A binder to this site on an AsnC family transcriptional regulator from Actinomycetota faces two kinds of chemistry at once. A helix presents leucine, phenylalanine and isoleucine side by side with charged residues, while the neighboring strands and loops expose polar backbone. Covering the hydrophobic groups also takes water from the polar ones, which then need new partners.

The target sequence is: MDDLDRAILAQLRKDARTSISSIASDLKVARATVQHRITRLENDGTIVGYTVKVNPGSSSNVVRAIMSIATEGNTAKSVVTRLSSSPNVTAVHSTNGKWDLIADIQADSLEEFDKAINEIREMKEISSSETNLLLSTYAF

The starting binder is a nanobody: QVQLVESGGGLVQPGGRLRLSCAASGFTHIILYMQWYRQSPGTERELVAAILIDRPKPDYGDSVKGRFTISRDNAKTTVYLEMNSLKPEDTATYYCSAFTTRGNYWGRGTQVTVSS

In silico complex, binder last:
Amino acid sequence: MDDLDRAILAQLRKDARTSISSIASDLKVARATVQHRITRLENDGTIVGYTVKVNPGSSSNVVRAIMSIATEGNTAKSVVTRLSSSPNVTAVHSTNGKWDLIADIQADSLEEFDKAINEIREMKEISSSETNLLLSTYAF
Amino acid sequence: QVQLVESGGGLVQPGGRLRLSCAASGFTHIILYMQWYRQSPGTERELVAAILIDRPKPDYGDSVKGRFTISRDNAKTTVYLEMNSLKPEDTATYYCSAFTTRGNYWGRGTQVTVSS
Repeated sequence: MDDLDRAILAQLRKDARTSISSIASDLKVARATVQHRITRLENDGTIVGYTVKVNPGSSSNVVRAIMSIATEGNTAKSVVTRLSSSPNVTAVHSTNGKWDLIADIQADSLEEFDKAINEIREMKEISSSETNLLLSTYAF
Repeated sequence: QVQLVESGGGLVQPGGRLRLSCAASGFTHIILYMQWYRQSPGTERELVAAILIDRPKPDYGDSVKGRFTISRDNAKTTVYLEMNSLKPEDTATYYCSAFTTRGNYWGRGTQVTVSS
């Protein structure tokens, strides 16, 4: 991935609906070059997909949390794999210090959240964990 | 020693009301939220209501919305379930649960029977 690829990705991150012509004009390259680069980035998996962000509304029941996880021995990769199969785990981060992994958790209700966390807590590869609810989010 | 003690169950006529209490004591980890579940013989446990301890934000099972109210006592980590317009299908053992940063804890349950 070169500097042109990074510049194209930066424009798509701001607005994925930006036209090929607009990107090409802004970056001073041919439209064919931009299309070729985007196609390659999609085909090689650098661009995994496109999505929409939706305002959840003021009455949302969404529960968000961070789960810090310490794994037994050298099992972190297998734990990440099992976490990736959970629909409630939106991301997993490796880290250093006391914890080995931090998982981002999201559920549409406390009941769904409770079930998701208990399933993770039951994993034998996890030596300890700590779950913290995200009560308010201040976005900038 | 961690304890959850439910009280307030009993026999009531249809259309009646009850107030359940659950007192939490002995917790060394932060309680994130407390819940009421119920179970009738031969059925799965069903969420009735949940409330965050740090900020009261209740959540309710669909079958009890508008009839039951969960609340908490700021001073003692006690939660209440006010049950109004009770129906025979509300008959169950009601369990209190505390969901903490490190694990879940359950009370012994209190029986609620709605019968004419």

Residues are numbered sequentially along each chain, without an antibody convention. Every structure and every change in binding described here comes from computation, not experiment.

The first candidate changes two binder residues in CDR2, arginine 55 to glutamine and lysine 57 to arginine. Arg55 only grazes target Leu135, and Lys57 hydrogen-bonds to the backbone of target Ser60. The pair is predicted to strengthen binding and is kept. Gln55 rests against Leu135 and bonds to its backbone, while Arg57 retains the Ser60 bond and adds packing and a backbone bond at target Asn61. Either mutation could supply the gain by engaging these loops more fully.

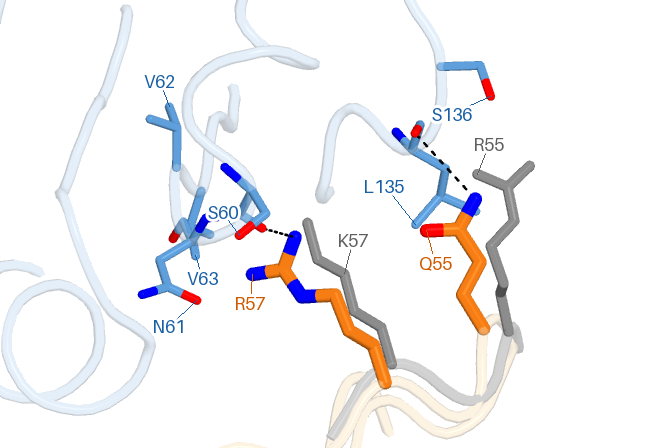
Arginine 55 to glutamine and lysine 57 to arginine, with old side chains gray, new ones orange, and target residues including Ser60, Asn61 and Leu135 blue. In every panel, a dashed line is a polar contact in that particular model; the text goes by what most predictions agree on, which may be fewer bonds.

Next comes arginine 57 to isoleucine, replacing the residue that holds target Ser60 and Asn61. The calculation disfavors it. Ile57 makes no lasting contact, probably because its short hydrocarbon side chain cannot donate hydrogen bonds to the loop.

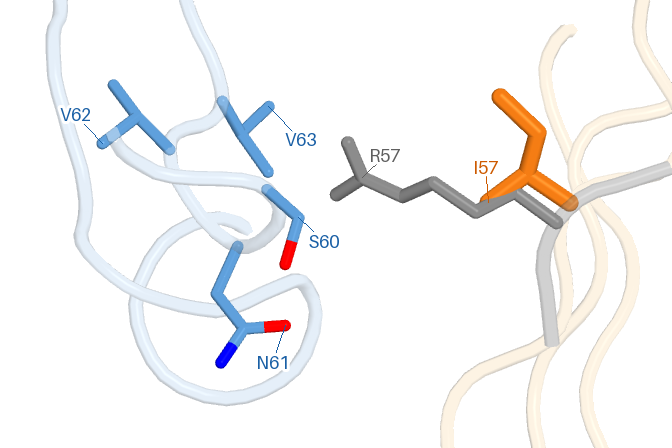
Arginine 57 to isoleucine, with target Ser60 and Asn61.

Another candidate combines glutamine 55 to tryptophan with threonine 101 to tyrosine. Gln55 bonds to target Leu135; Thr101, in CDR3, lies against target Thr131 and uses its backbone to bond to Thr131 and Arg121. Predicted binding is far weaker than in the best design so far. No reliable bound arrangement emerges, so crowding by one or both rings is only a possibility.

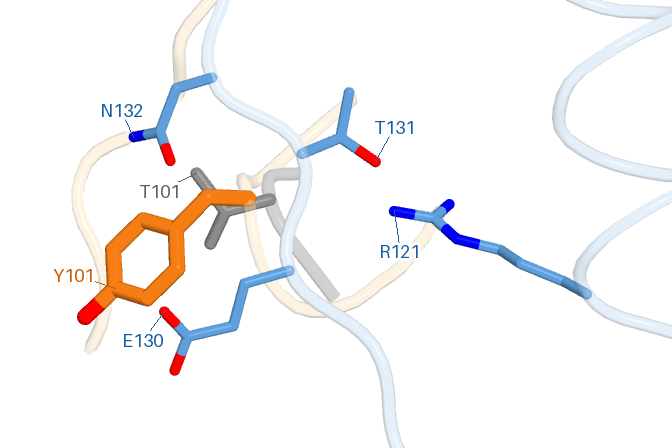
Threonine 101 to tyrosine, with target Arg121, Glu130 and Thr131.

Glycine 103 to alanine adds a methyl group to a CDR3 residue that just brushes target Arg121. This mutation is favored and carried forward. Ala103 touches Arg121 just as lightly, so contacts do not explain the gain; alanine may steady the loop by restricting its backbone.

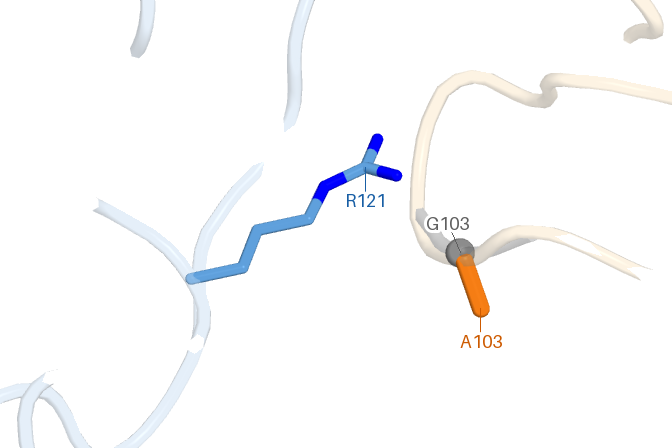
Glycine 103 to alanine, with target Arg121.

Alanine 50 to threonine alters a CDR2 residue resting on target Leu110. It is predicted to weaken binding greatly. Thr50 still meets Leu110, and binder Arg102 gains a bond to the backbone of target Ser129, but binder Gln35 and Leu47 lose their respective contacts with target Asp114 and Glu111. The branched side chain may push the binder out of register with the helix.

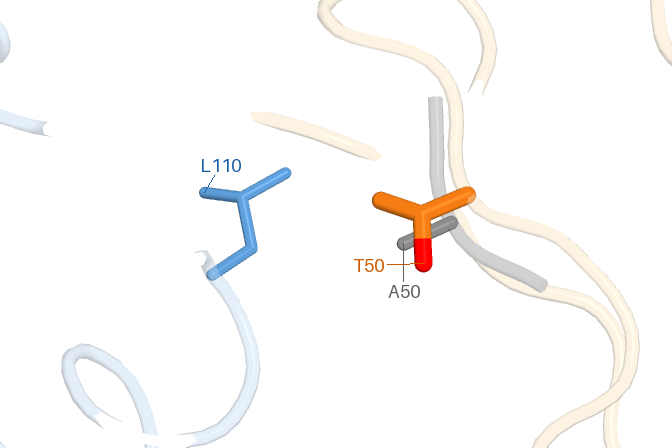
Alanine 50 to threonine, with target Leu110.

In CDR3, asparagine 104 to tryptophan replaces a hydrogen-bond partner of target Asn118 and Arg121. The calculation strongly disfavors the candidate and cannot place it confidently. The large indole probably fits poorly against this polar stretch of helix.

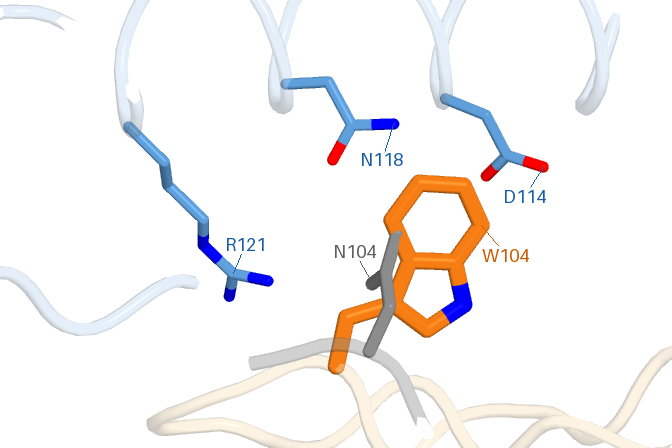
Asparagine 104 to tryptophan, with target Asp114, Asn118 and Arg121.

Leucine 52 to arginine is then paired with phenylalanine 99 to arginine. Leu52 contacts target Leu110, and Phe99 lies across target Phe113, Asp114, Ile117 and Arg121. Binding is predicted to weaken sharply. There is no dependable model of the complex, but burying charges against hydrophobic groups is a plausible cost at either position.

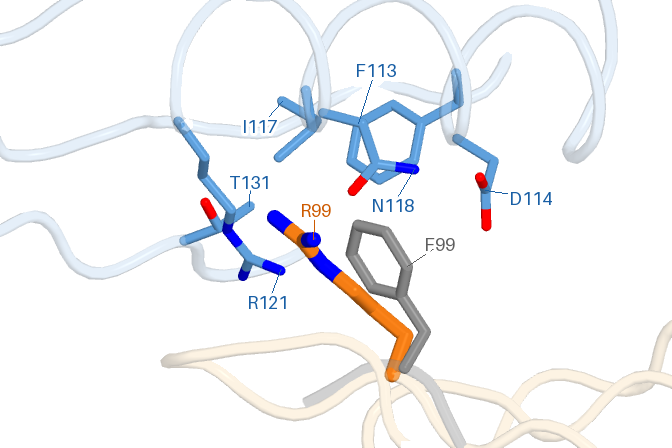
Phenylalanine 99 to arginine, overlaid on the earlier design's pose, with target Phe113, Asp114, Ile117 and Arg121.

Arginine 102 to lysine changes a residue that lies against target Glu130 and forms a salt bridge with it, near the like charge of target Lys98. Predicted binding is about the same, and arginine stays. Lys102 loses the packing but keeps both charge relationships, suggesting that either positive side chain serves.

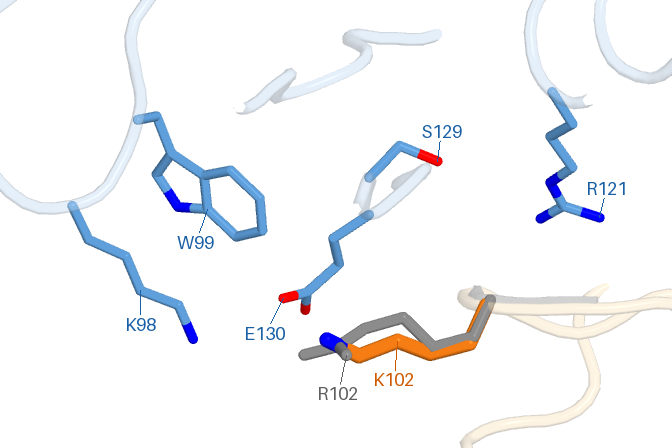
Arginine 102 to lysine, with target Lys98 and Glu130.

In CDR1, tyrosine 33 to phenylalanine removes a hydroxyl group. Tyr33 sits against target Leu110 and Phe113 and hydrogen-bonds to Asp114. The calculation favors the mutation, which joins the best design so far. Phe33 packs against all three residues, and binder Asn104 gains a bond to Asp114. With other partners available to the aspartate, the hydroxyl may not have repaid the cost of leaving water.

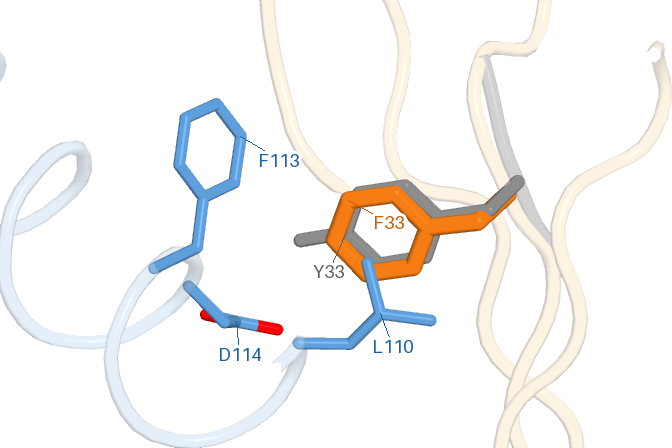
Tyrosine 33 to phenylalanine, with target Leu110, Phe113 and Asp114.

Histidine 29 to serine concerns a CDR1 residue with no persistent target contact. It leaves predicted binding essentially unchanged and is not adopted. Ser29 likewise stays off the target, and a loss of packing between binder Arg102 and target Glu130 appears to matter little.

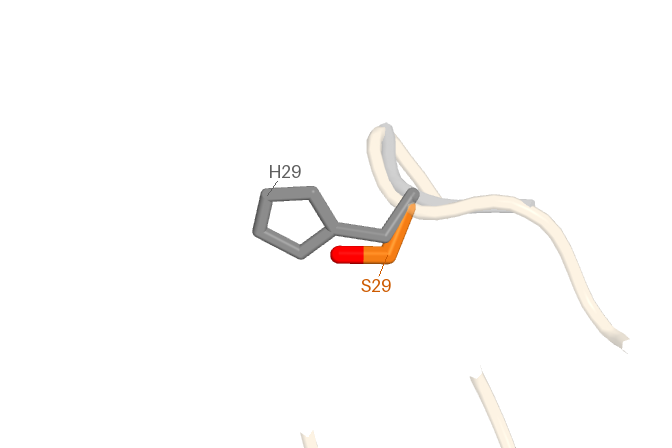
Histidine 29 to serine, with no target residue close enough to draw.

Alanine 50 to serine and leucine 52 to arginine together alter two residues that touch target Leu110. This candidate is disfavored. Both new side chains still reach Leu110, and binder Tyr37 gains a bond to target Asp114, but binder Gln55, Arg57 and Asp59 lose their bonds to the target backbone at Leu135, Asn61 and Leu110. Added polarity or bulk at either position may displace CDR2.

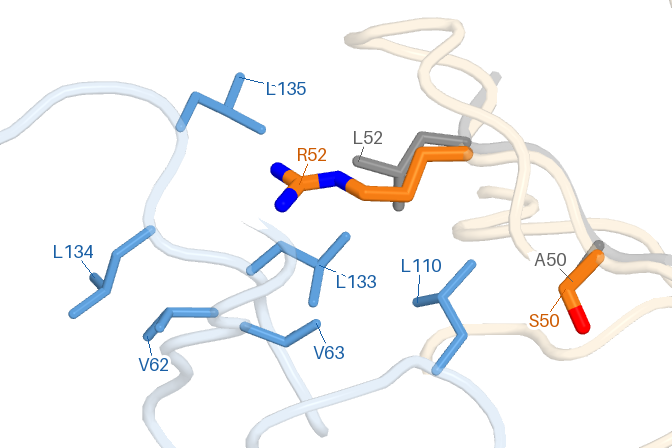
Alanine 50 to serine and leucine 52 to arginine, with target Leu110, Leu133 and Leu135.

Asparagine 104 to serine shortens a side chain now bonded to target Asp114 and Arg121. The calculation has no clear preference, so asparagine remains. Ser104 only skims Asp114, Asn118 and Arg121, which suggests that the asparagine's bonds bring little net benefit.

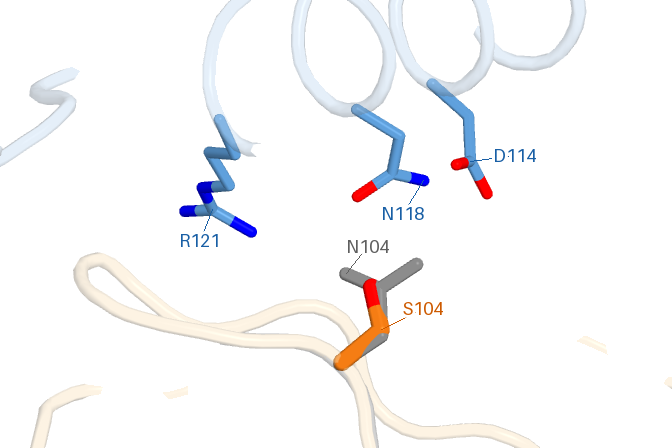
Asparagine 104 to serine, with target Asp114, Asn118 and Arg121.

Phenylalanine 33 to tyrosine and arginine 57 to lysine restore two starting residues. Phe33 contacts target Leu110, Phe113 and Asp114, while Arg57 holds target Ser60 and Asn61. The combination is predicted to weaken binding. Tyr33 regains its Asp114 bond as binder Asn104 loses its own, and Lys57 reaches only Ser60. Both changes may contribute, consistent with the earlier candidates.

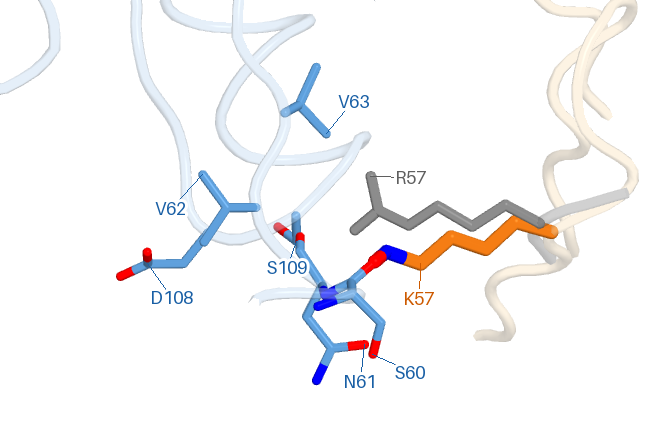
Arginine 57 to lysine, with target Ser60 and Asn61.

Proline 58 to threonine comes together with asparagine 104 to serine. Pro58 has no stable target contact, whereas Asn104 bonds to target Asp114 and Arg121. The pair is predicted to strengthen binding, and both mutations are kept. Thr58 stays clear of the target, and Ser104 bonds to target Asn118. Since the serine alone was neutral, Thr58 is implicated, by itself or in concert with it, perhaps through a more relaxed CDR2 backbone.

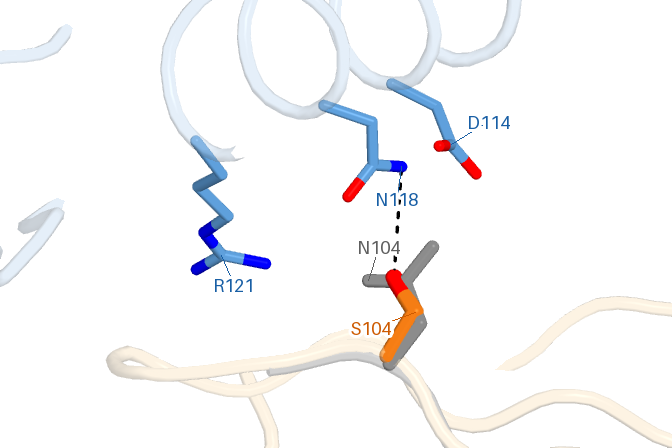
Asparagine 104 to serine in the double mutant, with target Asp114, Asn118 and Arg121.

Isoleucine 53 to methionine changes another CDR2 residue without a steady partner on the target. Predicted binding hardly moves, and isoleucine stays. Met53 finds no partner either, which probably accounts for the indifference.

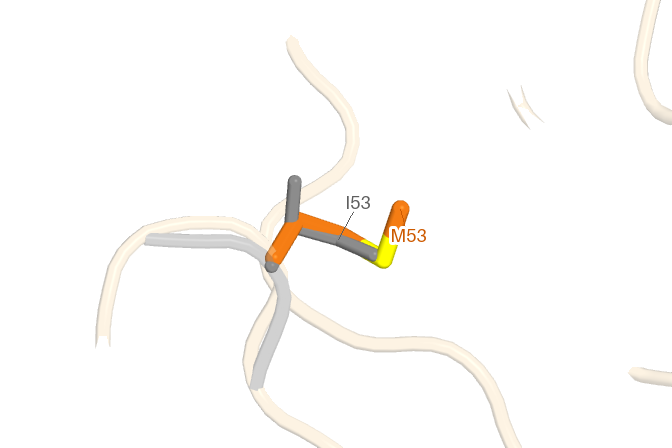
Isoleucine 53 to methionine, with no target residue close enough to draw.

Threonine 100 to leucine alters a CDR3 residue whose backbone bonds to target Arg121. The mutation is disfavored by the calculation. That bond survives, and binder Ala103 and Ser104 even add bonds to Arg121, so the contacts do not explain the loss. Threonine may better support the loop's shape.

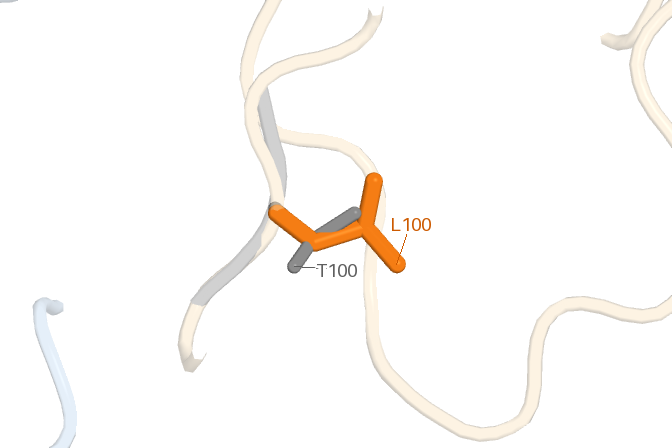
Threonine 100 to leucine, with no target residue close enough to draw.

The best design overall carries Phe33, Gln55, Arg57, Thr58, Ala103 and Ser104. The calculation favors it by a wide margin over the start and models its interface with confidence.

Its sequence is: QVQLVESGGGLVQPGGRLRLSCAASGFTHIILFMQWYRQSPGTERELVAAILIDQPRTDYGDSVKGRFTISRDNAKTTVYLEMNSLKPEDTATYYCSAFTTRASYWGRGTQVTVSS

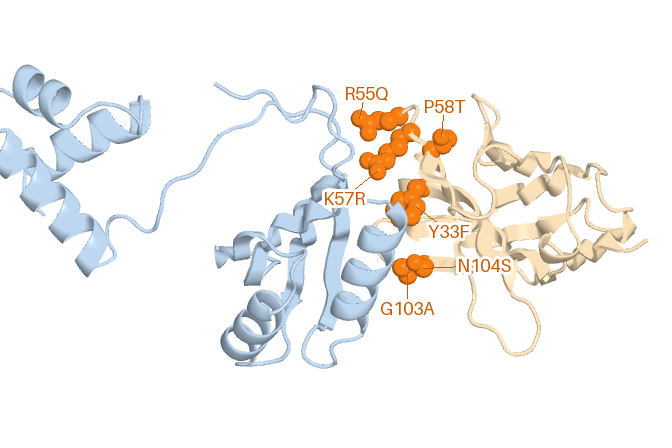
The final complex, with the target pale blue, the binder pale orange, and side chains that differ from the start as orange spheres.

The predictions favor a binder that covers the target helix around Leu110, Phe113 and Ile117 with hydrophobic groups: phenylalanine at binder positions 33 and 99, leucine at 52 and a small alanine at 50. Around this center they favor hydrogen bonds, from binder Gln35 to target Asp114 and from binder Gln55, Arg57 and Asp59 to the target backbone. In CDR3, the backbone of Thr100 and Thr101 engages target Arg121 and Thr131, a positive residue at 102 meets target Glu130, alanine is preferred to glycine at 103, and a small polar residue suits 104.

The calculation argues against threonine at binder position 50, isoleucine at 57, leucine at 100 and a bulky ring at 104. It also disfavors arginine at 52 and 99 and large aromatics at 55 and 101, although these appear only in paired mutations and cannot be blamed individually.